The target is a VapC family toxin from a type II toxin-antitoxin system of Prosthecobacter sp.

Target sequence: MKPYADTNFLTAFYSGGIHATQAERLIQQKATEGGGPIAVTFLTRMEVINSFQQQVYFTRNGVPGVHASPEAAMLEEALFLDDLRDGTFVHLMRIEDETLATVFEELVHRHTIKHGFRAYDSMHVASALILGCDTFWSFDTKARKLAELEGLKVN

Starting nanobody, numbered sequentially along the chain: QVQLVESGGGLVQAGGSLRLSCAASGYTNSDYVIGWFRQAPGKEREGVAAMRGSDDNTLYADSVKGRFTISRDKGKNTVYLQMDSLKPEDTATYYCAALFRRGYRKLDVQWGQGTQVTVSS

In silico complex, binder last:
């Protein structure tokens, strides 16, 4: 099994919330099966770093179910960046810009008119396909739907 | 039980220096992220600096870049904040806080008691 994890999944793993236990369990199961670290693209790295601060913003603006502090966000960012550097659970992988654009555009032309997928949904699924992943890990219903339409297994 | 103890605060004139220490006890593994936070009277607490592992994984608030340096003594389980070119606006209670991990599980952030830094004009 070669999973791809989108930003939604990684945010749950690093900053917590209702999906944190499920994210931890999936990563532990992958490690127990002898799997290596999960590939993280530059896009995903940027999104995850931003998401720690978004959780604080959502908390301060009364979004239900979000309980983030600025202090935890800073430490979670530092932990994520350290894991990427050391290859602990995650490691940075490059995707060629033109290859990503080509696969992304194919997904858009096939699916967006019918299902209304966002650009980030299509960018993540395109990345999973390019990296040769067979499974797509996300807690976002739309991202998972697009992954299934492209023949990826989902969590 | 993990405990964090800050030390090194005090009164200093503008332009001066102080070095804060944060000693971690009850956790013998050096696998944790630790940071410095500060809170001035009437203000929200803000992040100052954080690190884990090597020097390359340091983060600084914009307001302290170039003046403050976070470092670690690997042998003493202690993290330092060297504060140079201090300004009156650096006056605050400084806290260390750490995020520990056990296996695949992230633990809650642990806080120290704080140490006062006062910079006179």
């Amino acid at each position: 099994m070669k999973p791809y994890a989108d930003t939604n999944f990684l945010t749950a793993f690093y900053s917590g919330g209702i999906h944190a236990t499920q994210a931890e369990r999936l990563i532990q199961q992958k490690a127990t099966e002898g799997g290596g670290p999960i590939a993280v693209t530059f896009l995903t790295r940027m999104e995850v770093i931003n998401s720690f601060q978004q959780q604080v913003y959502f908390t301060r603006n009364g979004v239900p179910g979000v309980h983030a502090s600025p202090e935890a966000a800073m430490l979670e960012e530092a932990l994520f960046l350290d894991d990427l550097r050391d290859g602990t659970f995650v490691h940075l992988m490059r995707i060629e810009d033109e290859t990503l654009a080509t696969v992304f555009e194919e997904l858009v032309h096939r699916h967006t008119i019918k299902h209304g997928f966002r650009a980030y949904d299509s960018m993540h699924v395109a990345s999973a396909l390019i990296l040769g992943c067979d499974t797509f890990w996300s807690f976002d219903t739309k991202a998972r739907k697009l992954a299934e339409l492209e023949g990826l297994k989902v969590n | 039980q993990v405990q964090l103890v800050e030390s090194g605060g005090g009164l200093v004139q503008a332009g001066g220096s102080l070095r804060l220490s944060c000693a971690a006890s009850g956790y013998t593994n050096s696998d944790y992220v630790i940071g410095w936070f500060r809170q001035a009277p009437g203000k929200e607490r803000e992040g100052v600096a954080a690190m884990r592992g090597s020097d390359d994984n340091t983060l600084y608030a914009d307001s302290v870049k170039g003046r403050f340096t976070i470092s670690r003594d690997k042998g003493k389980n202690t993290v330092y904040l060297q504060m140079d070119s201090l300004k009156p606006e650096d006056t605050a209670t400084y806290y260390c806080a750490a995020l520990f991990r056990r296996g695949y599980r992230k633990l809650d952030v642990q806080w120290g008691q704080g140490t006062q830094v006062t910079v006179s004009s």

Every structure and binding outcome here is computed, not measured.

## Mutant 1

The starting nanobody is the first working design. Its Arg101, in CDR3, packs against target Leu79 and Phe89 and forms a salt bridge with Asp83. Binder Ile34, Asp56 and Gly103 only graze target Leu75, Arg85 and Phe89, respectively. What do I34F, D56P, R101T and G103W do together?

Predicted affinity falls, and the mutant is dropped. No reliable pose emerges. Threonine lacks arginine's reach and charge, which may matter, but any of the four mutations could be responsible.

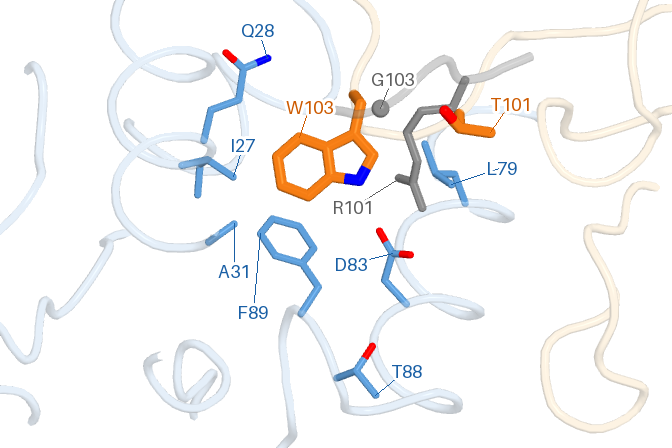
R101T and G103W near target Leu79, Asp83 and Phe89, with old side chains gray, new ones orange and target residues blue. These views use one predicted model apiece and draw its polar contacts as dashes; the text counts only contacts that most of the models share.

## Mutant 2

Binder Asp56 in CDR2 brushes target Arg85, while Phe100 in CDR3 has no consistent contact. How does D56E with F100R fare?

Predicted affinity rises, making this the working design. Neither new residue touches the target steadily, so the contacts do not explain the gain.

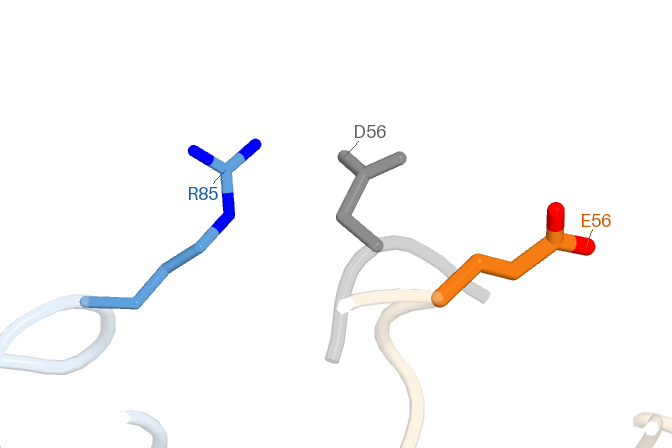
D56E beside target Arg85.

## Mutant 3

Binder Asn57 in CDR2 rests against target Leu81. What follows from N57M?

Predicted affinity falls sharply, and Asn57 stays. The mutant cannot be placed with confidence. Methionine might seem a natural partner for leucine, but this spot, near target Asp82 and Arg85, may need a short, neutral, polar side chain.

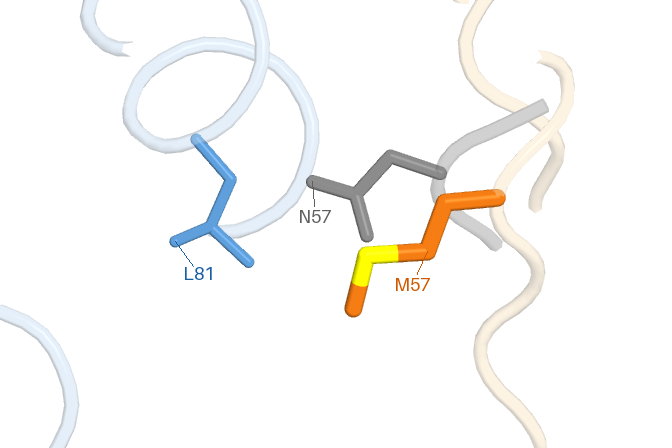
N57M beside target Leu81.

## Mutant 4

Binder Val33 in CDR1 packs against target Leu75, Ala78 and Leu79. Tyr104 in CDR3 lies against target Ile27, Gln28, Ala31 and Phe89. What is the effect of V33K with Y104F?

There is a large fall in predicted affinity, and both are discarded. The pose is uncertain. Putting lysine's charge against a hydrophobic patch seems costlier than removing tyrosine's hydroxyl, though the two are not tested apart.

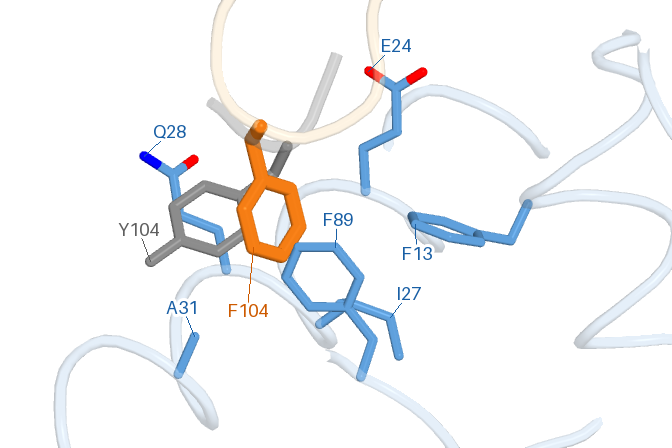
Y104F with target residues including Ile27, Gln28, Ala31 and Phe89.

## Mutant 5

Binder Gly53 in CDR2 makes only glancing contact with target Asp82. What happens with G53W?

Predicted affinity falls steeply, so glycine remains. No dependable pose is found. Tryptophan may be too bulky here, or the loop may need a backbone shape that glycine adopts most easily.

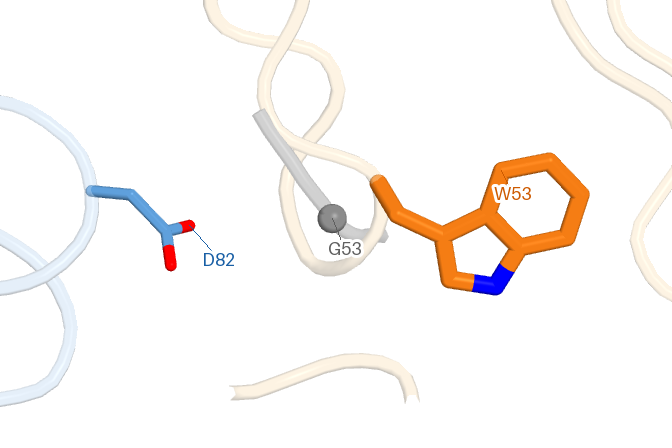
G53W, overlaid on the earlier pose, near target Asp82.

## Mutant 6

Binder Arg52 in CDR2 packs against target Asp82 and forms a salt bridge with it. In CDR3, Gly103 grazes target Phe89, Val109 packs against target Leu75, and Leu107 has no lasting contact. Where do R52K, G103I, L107Y and V109I lead?

Predicted affinity rises, and all four enter the working design. Lys52 keeps the salt bridge and adds packing against target Leu79. Ile103 meets target Glu24, Ile109 covers Glu71 and Ala72 as well as Leu75, and Tyr107 makes no steady contact. Elsewhere, binder Asn57 gains target Arg85, while Tyr104 lets go of target Gln28, Ala31 and Phe89. The new packing plausibly outweighs that loss, but no single mutation can take the credit.

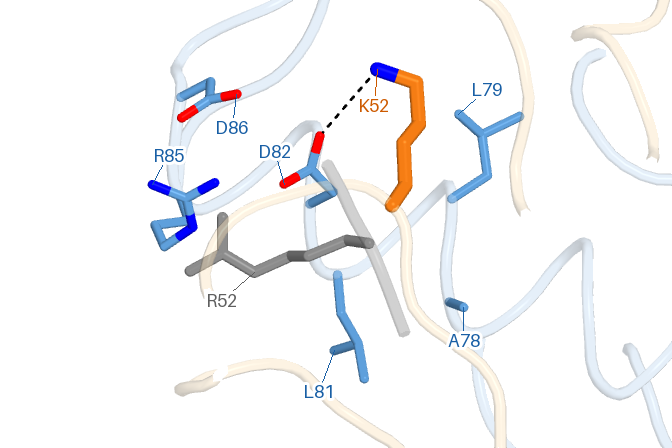
R52K with target residues including Leu79 and Asp82.

## Mutant 7

Binder Arg105 in CDR3 forms a salt bridge with target Glu76. How does the design respond to R105G?

Predicted affinity falls a long way, and arginine is retained. The modelled pose is unreliable. Glycine removes the charge pair and may also loosen the loop.

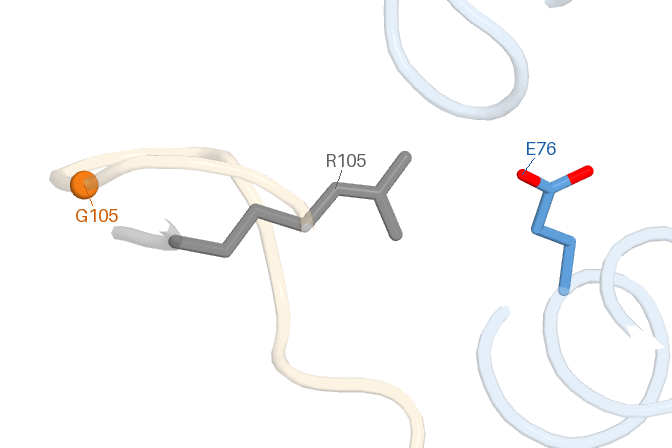
R105G, overlaid on the earlier pose, near target Glu76.

## Mutant 8

Binder Ile34 in CDR1 skims target Leu75, and Arg105 still pairs with target Glu76. What if I34M accompanies R105G?

The fall in predicted affinity is large, and neither is kept. Again there is no trustworthy pose. R105G alone does as much, so methionine offers no evident rescue.

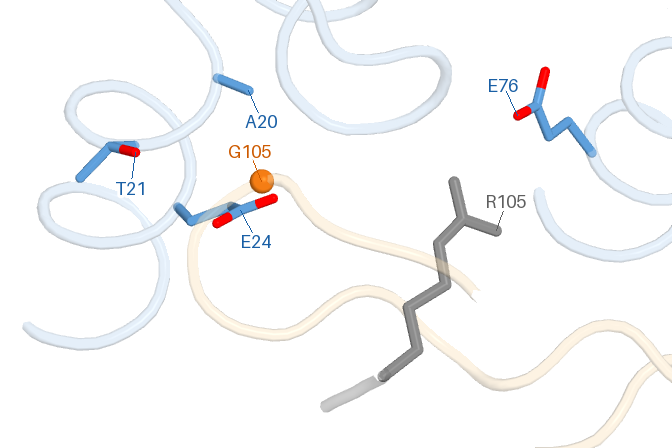
R105G, overlaid on the earlier pose, with target Ala20, Thr21, Glu24 and Glu76.

## Mutant 9

Binder Lys52 and Arg101 both pack against target Leu79 and form salt bridges with Asp82 and Asp83, respectively; Arg101 also touches target Phe89. Binder Leu59 in CDR2 covers target Glu77, Ala78 and Leu81, and Ile109 covers Glu71, Ala72 and Leu75. What comes of K52P, L59V, R101Y and I109W?

Predicted affinity falls heavily, and the set is rejected. No clear pose forms. Losing two positive charges opposite acidic residues is a likely cause, though the shorter valine or bulkier tryptophan could contribute.

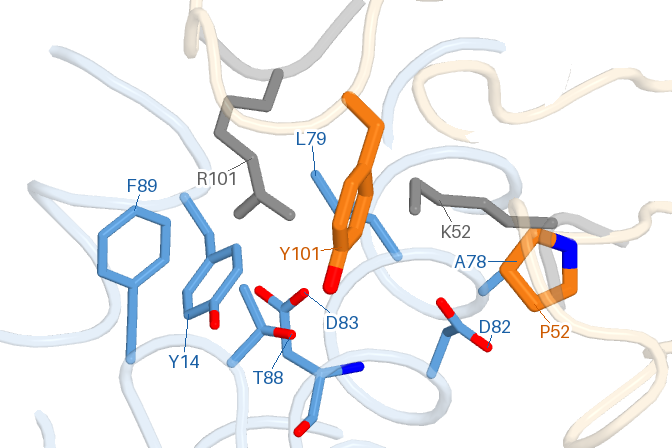
R101Y and K52P, overlaid on the earlier pose, with target residues including Leu79, Asp82, Asp83 and Phe89.

## Mutant 10

Binder Asp108 in CDR3 has no regular contact with the target. What does D108G do?

Predicted affinity rises, and this becomes the working design. Gly108 has no steady contact either, so the effect is presumably indirect. Removing a negative charge may suit the acidic target surface, or glycine may let the loop settle more easily.

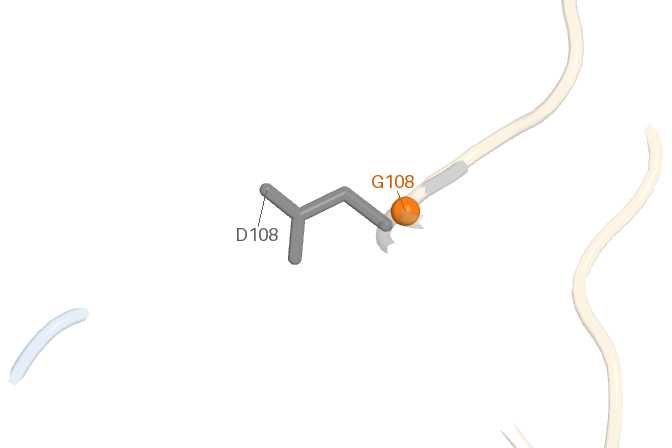
D108G, with no target residue close enough to draw.

## Mutant 11

By now, binder Tyr104 has no consistent target contact. How does Y104G compare?

Predicted affinity falls, so tyrosine stays. Gly104 makes no steady contact, but its neighbours change partners. Binder Arg102 gives up a salt bridge with target Glu24 for one with Glu76 and a hydrogen bond to the Ser15 backbone, while binder Arg105 loses Glu76. Tyrosine probably helps hold CDR3 in a shape that positions both arginines.

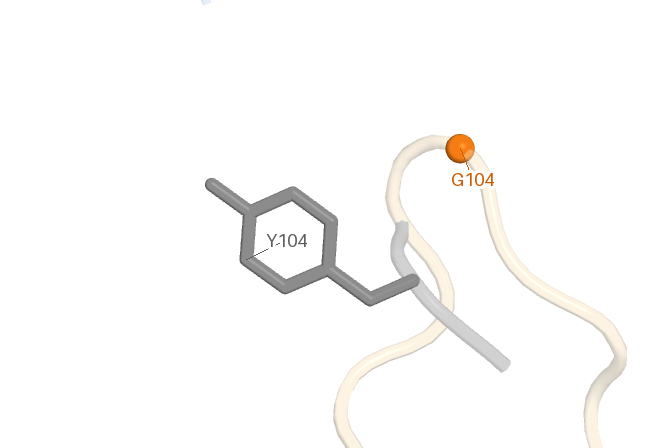
Y104G, with the old binder overlaid on the new pose and no target residue close enough to draw.

## Mutant 12

Binder Ile34 still just brushes target Leu75. What does I34M do by itself?

Predicted affinity holds about level, and the working design is unchanged. Met34 brushes Leu75 too, suggesting that either hydrophobic side chain serves. Binder Asn57 loses its packing against target Asp82 and Arg85, and Leu59 loses target Leu81, at no clear cost.

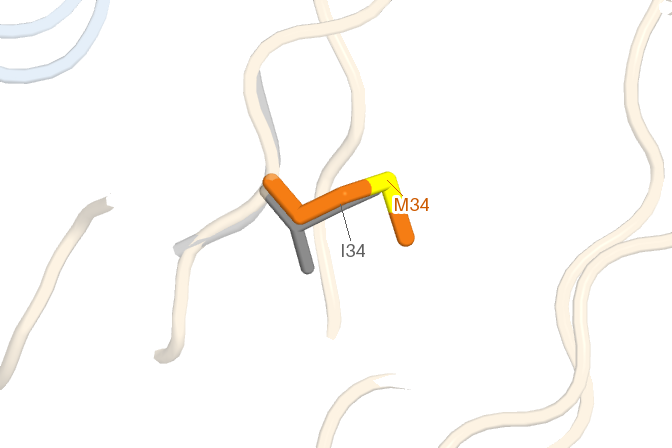
I34M, with no target residue close enough to draw.

## Mutant 13

Binder Gly53 lightly touches target Asp82, while Tyr104 has no steady partner. What results from combining G53W and Y104G?

Predicted affinity falls sharply, and the pair is set aside. The pose is unresolved. Each mutation is unfavorable alone, and the size of this fall resembles that of G53W.

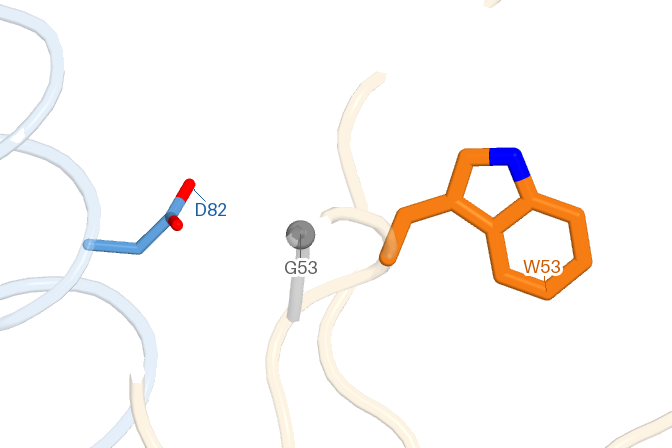
G53W, overlaid on the earlier pose, near target Asp82.

## Mutant 14

Binder Arg105 continues to pair with target Glu76. How does R105G behave now that Gly108 is present?

Predicted affinity falls, though less steeply than before, and Arg105 is kept. This time there is a pose. The Gly105 backbone hydrogen-bonds to target Glu24, binder Arg102 bonds to the target's Ser15 backbone, and binder Leu59 loses target Leu81. The new hydrogen bonds apparently do not make up for the missing salt bridge.

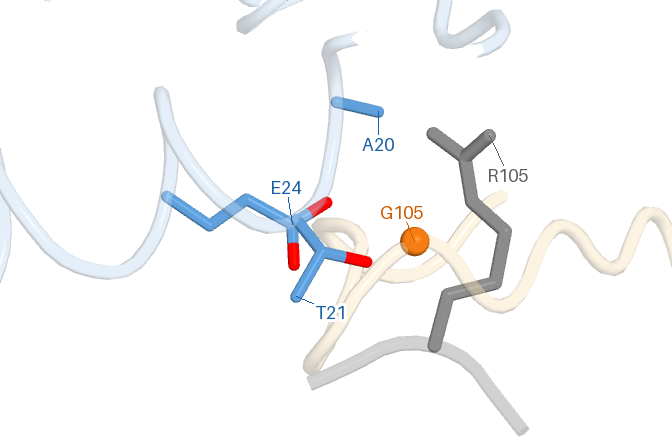
R105G, with the old binder overlaid on the new pose, near target Ala20, Thr21 and Glu24.

## Mutant 15

Binder Val33 packs against target Leu75 and Leu79, and Leu59 against target Met74, Glu77, Ala78 and Leu81. What happens with V33L and L59M?

A large fall in predicted affinity rules the pair out. No convincing pose appears. Both mutations preserve hydrophobic character, which suggests that shape matters at one or both sites.

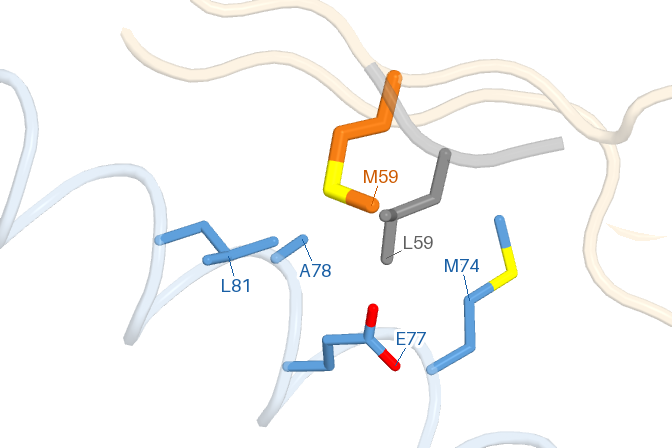
L59M with target Met74, Glu77, Ala78 and Leu81.

## Mutant 16

Binder Val33 sits against target Leu75 and Leu79, while Leu99 in CDR3 packs against target Ala72, Leu75 and Glu76. How does V33F with L99Q turn out?

Predicted affinity falls steeply, and neither carries forward. The placement is uncertain. Phenylalanine may crowd the target helix, and glutamine brings a polar group to a largely hydrophobic contact; either could be at fault.

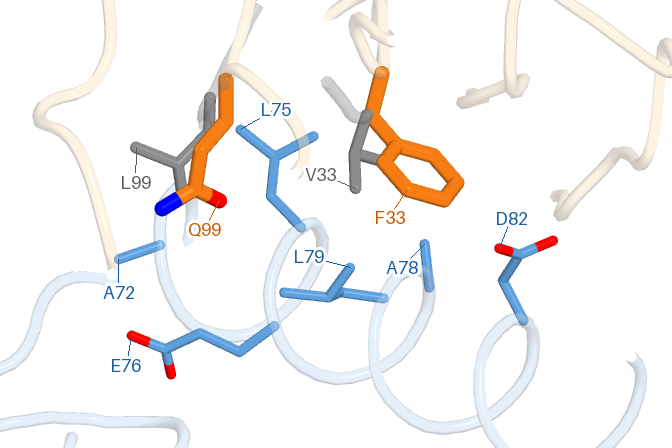
V33F and L99Q with target residues including Ala72, Leu75, Glu76 and Leu79.

## Mutant 17

Binder Gly53 remains at the fringe of target Asp82. What does G53W do alone in the current working design?

Once more predicted affinity falls a long way, and glycine stays. There is no reliable pose. The same result in different backgrounds points to a local problem of space or backbone shape.

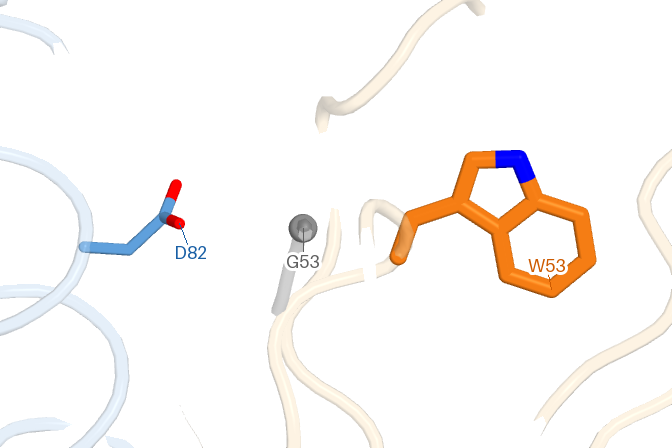
G53W, overlaid on the earlier pose, beside target Asp82.

## Mutant 18

Binder Asn57 packs against target Leu81, Asp82 and Arg85, and Leu59 against target Met74, Glu77, Ala78 and Leu81. What do N57D and L59Y do together?

Predicted affinity falls heavily, and both are discarded. Asp57 only grazes Arg85, and Tyr59 keeps only Met74. Binder Ala50 loses target Met74, while Lys52 loses target Leu79 and its salt bridge with Asp82. Repulsion between Asp57 and target Asp82, or tyrosine's bulk, may push CDR2 away.

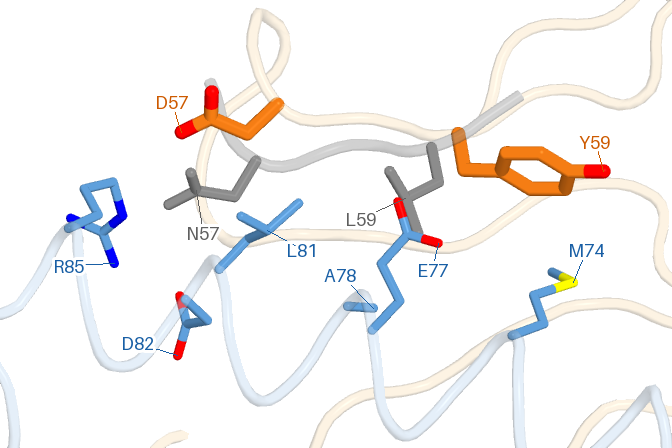
L59Y and N57D with target Met74, Glu77, Ala78, Leu81, Asp82 and Arg85.

## What the predictions favor

The best design is mutant 10, which carries R52K, D56E, F100R, G103I, L107Y, D108G and V109I. Its predicted affinity is far above the start's, and its interface is modelled with confidence.

Final sequence: QVQLVESGGGLVQAGGSLRLSCAASGYTNSDYVIGWFRQAPGKEREGVAAMKGSDENTLYADSVKGRFTISRDKGKNTVYLQMDSLKPEDTATYYCAALRRRIYRKYGIQWGQGTQVTVSS

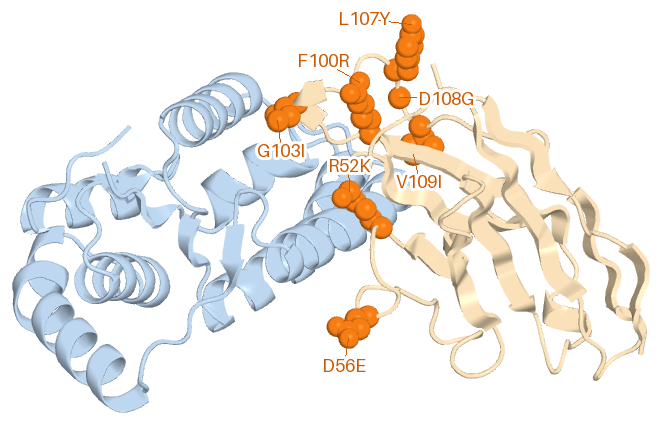
The final complex, with the target pale blue, the binder pale orange and side chains that differ from the start as orange spheres.

The predictions favor close hydrophobic packing along the target's helical stretch from Glu71 to Arg85. Binder Val33, Phe37, Leu99 and Ile109 surround target Leu75, Ala50 and Leu59 meet Met74, and Trp111 rests on Glu71. Binder Ile103 adds a patch against target Phe13, Glu24 and Phe89. Every mutant altering Val33 or Leu59 loses much predicted affinity, although each carries other mutations too.

Around this core, the target's acidic residues appear to want long, positive side chains. Binder Arg45 pairs with target Glu71, Lys52 with Asp82, Arg101 with Asp83, Arg102 with Glu24, and Arg105 with Glu76, the pairing tested most directly. Binder Glu44 supplies the opposite charge for target Arg60. Near target Arg85, small neutral polar residues fit: binder Ser54 hydrogen-bonds to it and Asn57 packs against it.

Away from direct contact, the predictions favor glycine over aspartate at binder position 108, and tyrosine over glycine at 104. They argue against tryptophan at 53, methionine at 57 and glycine at 105 and, less certainly, against added bulk or charge at 33 and reshaping the side chain at 59.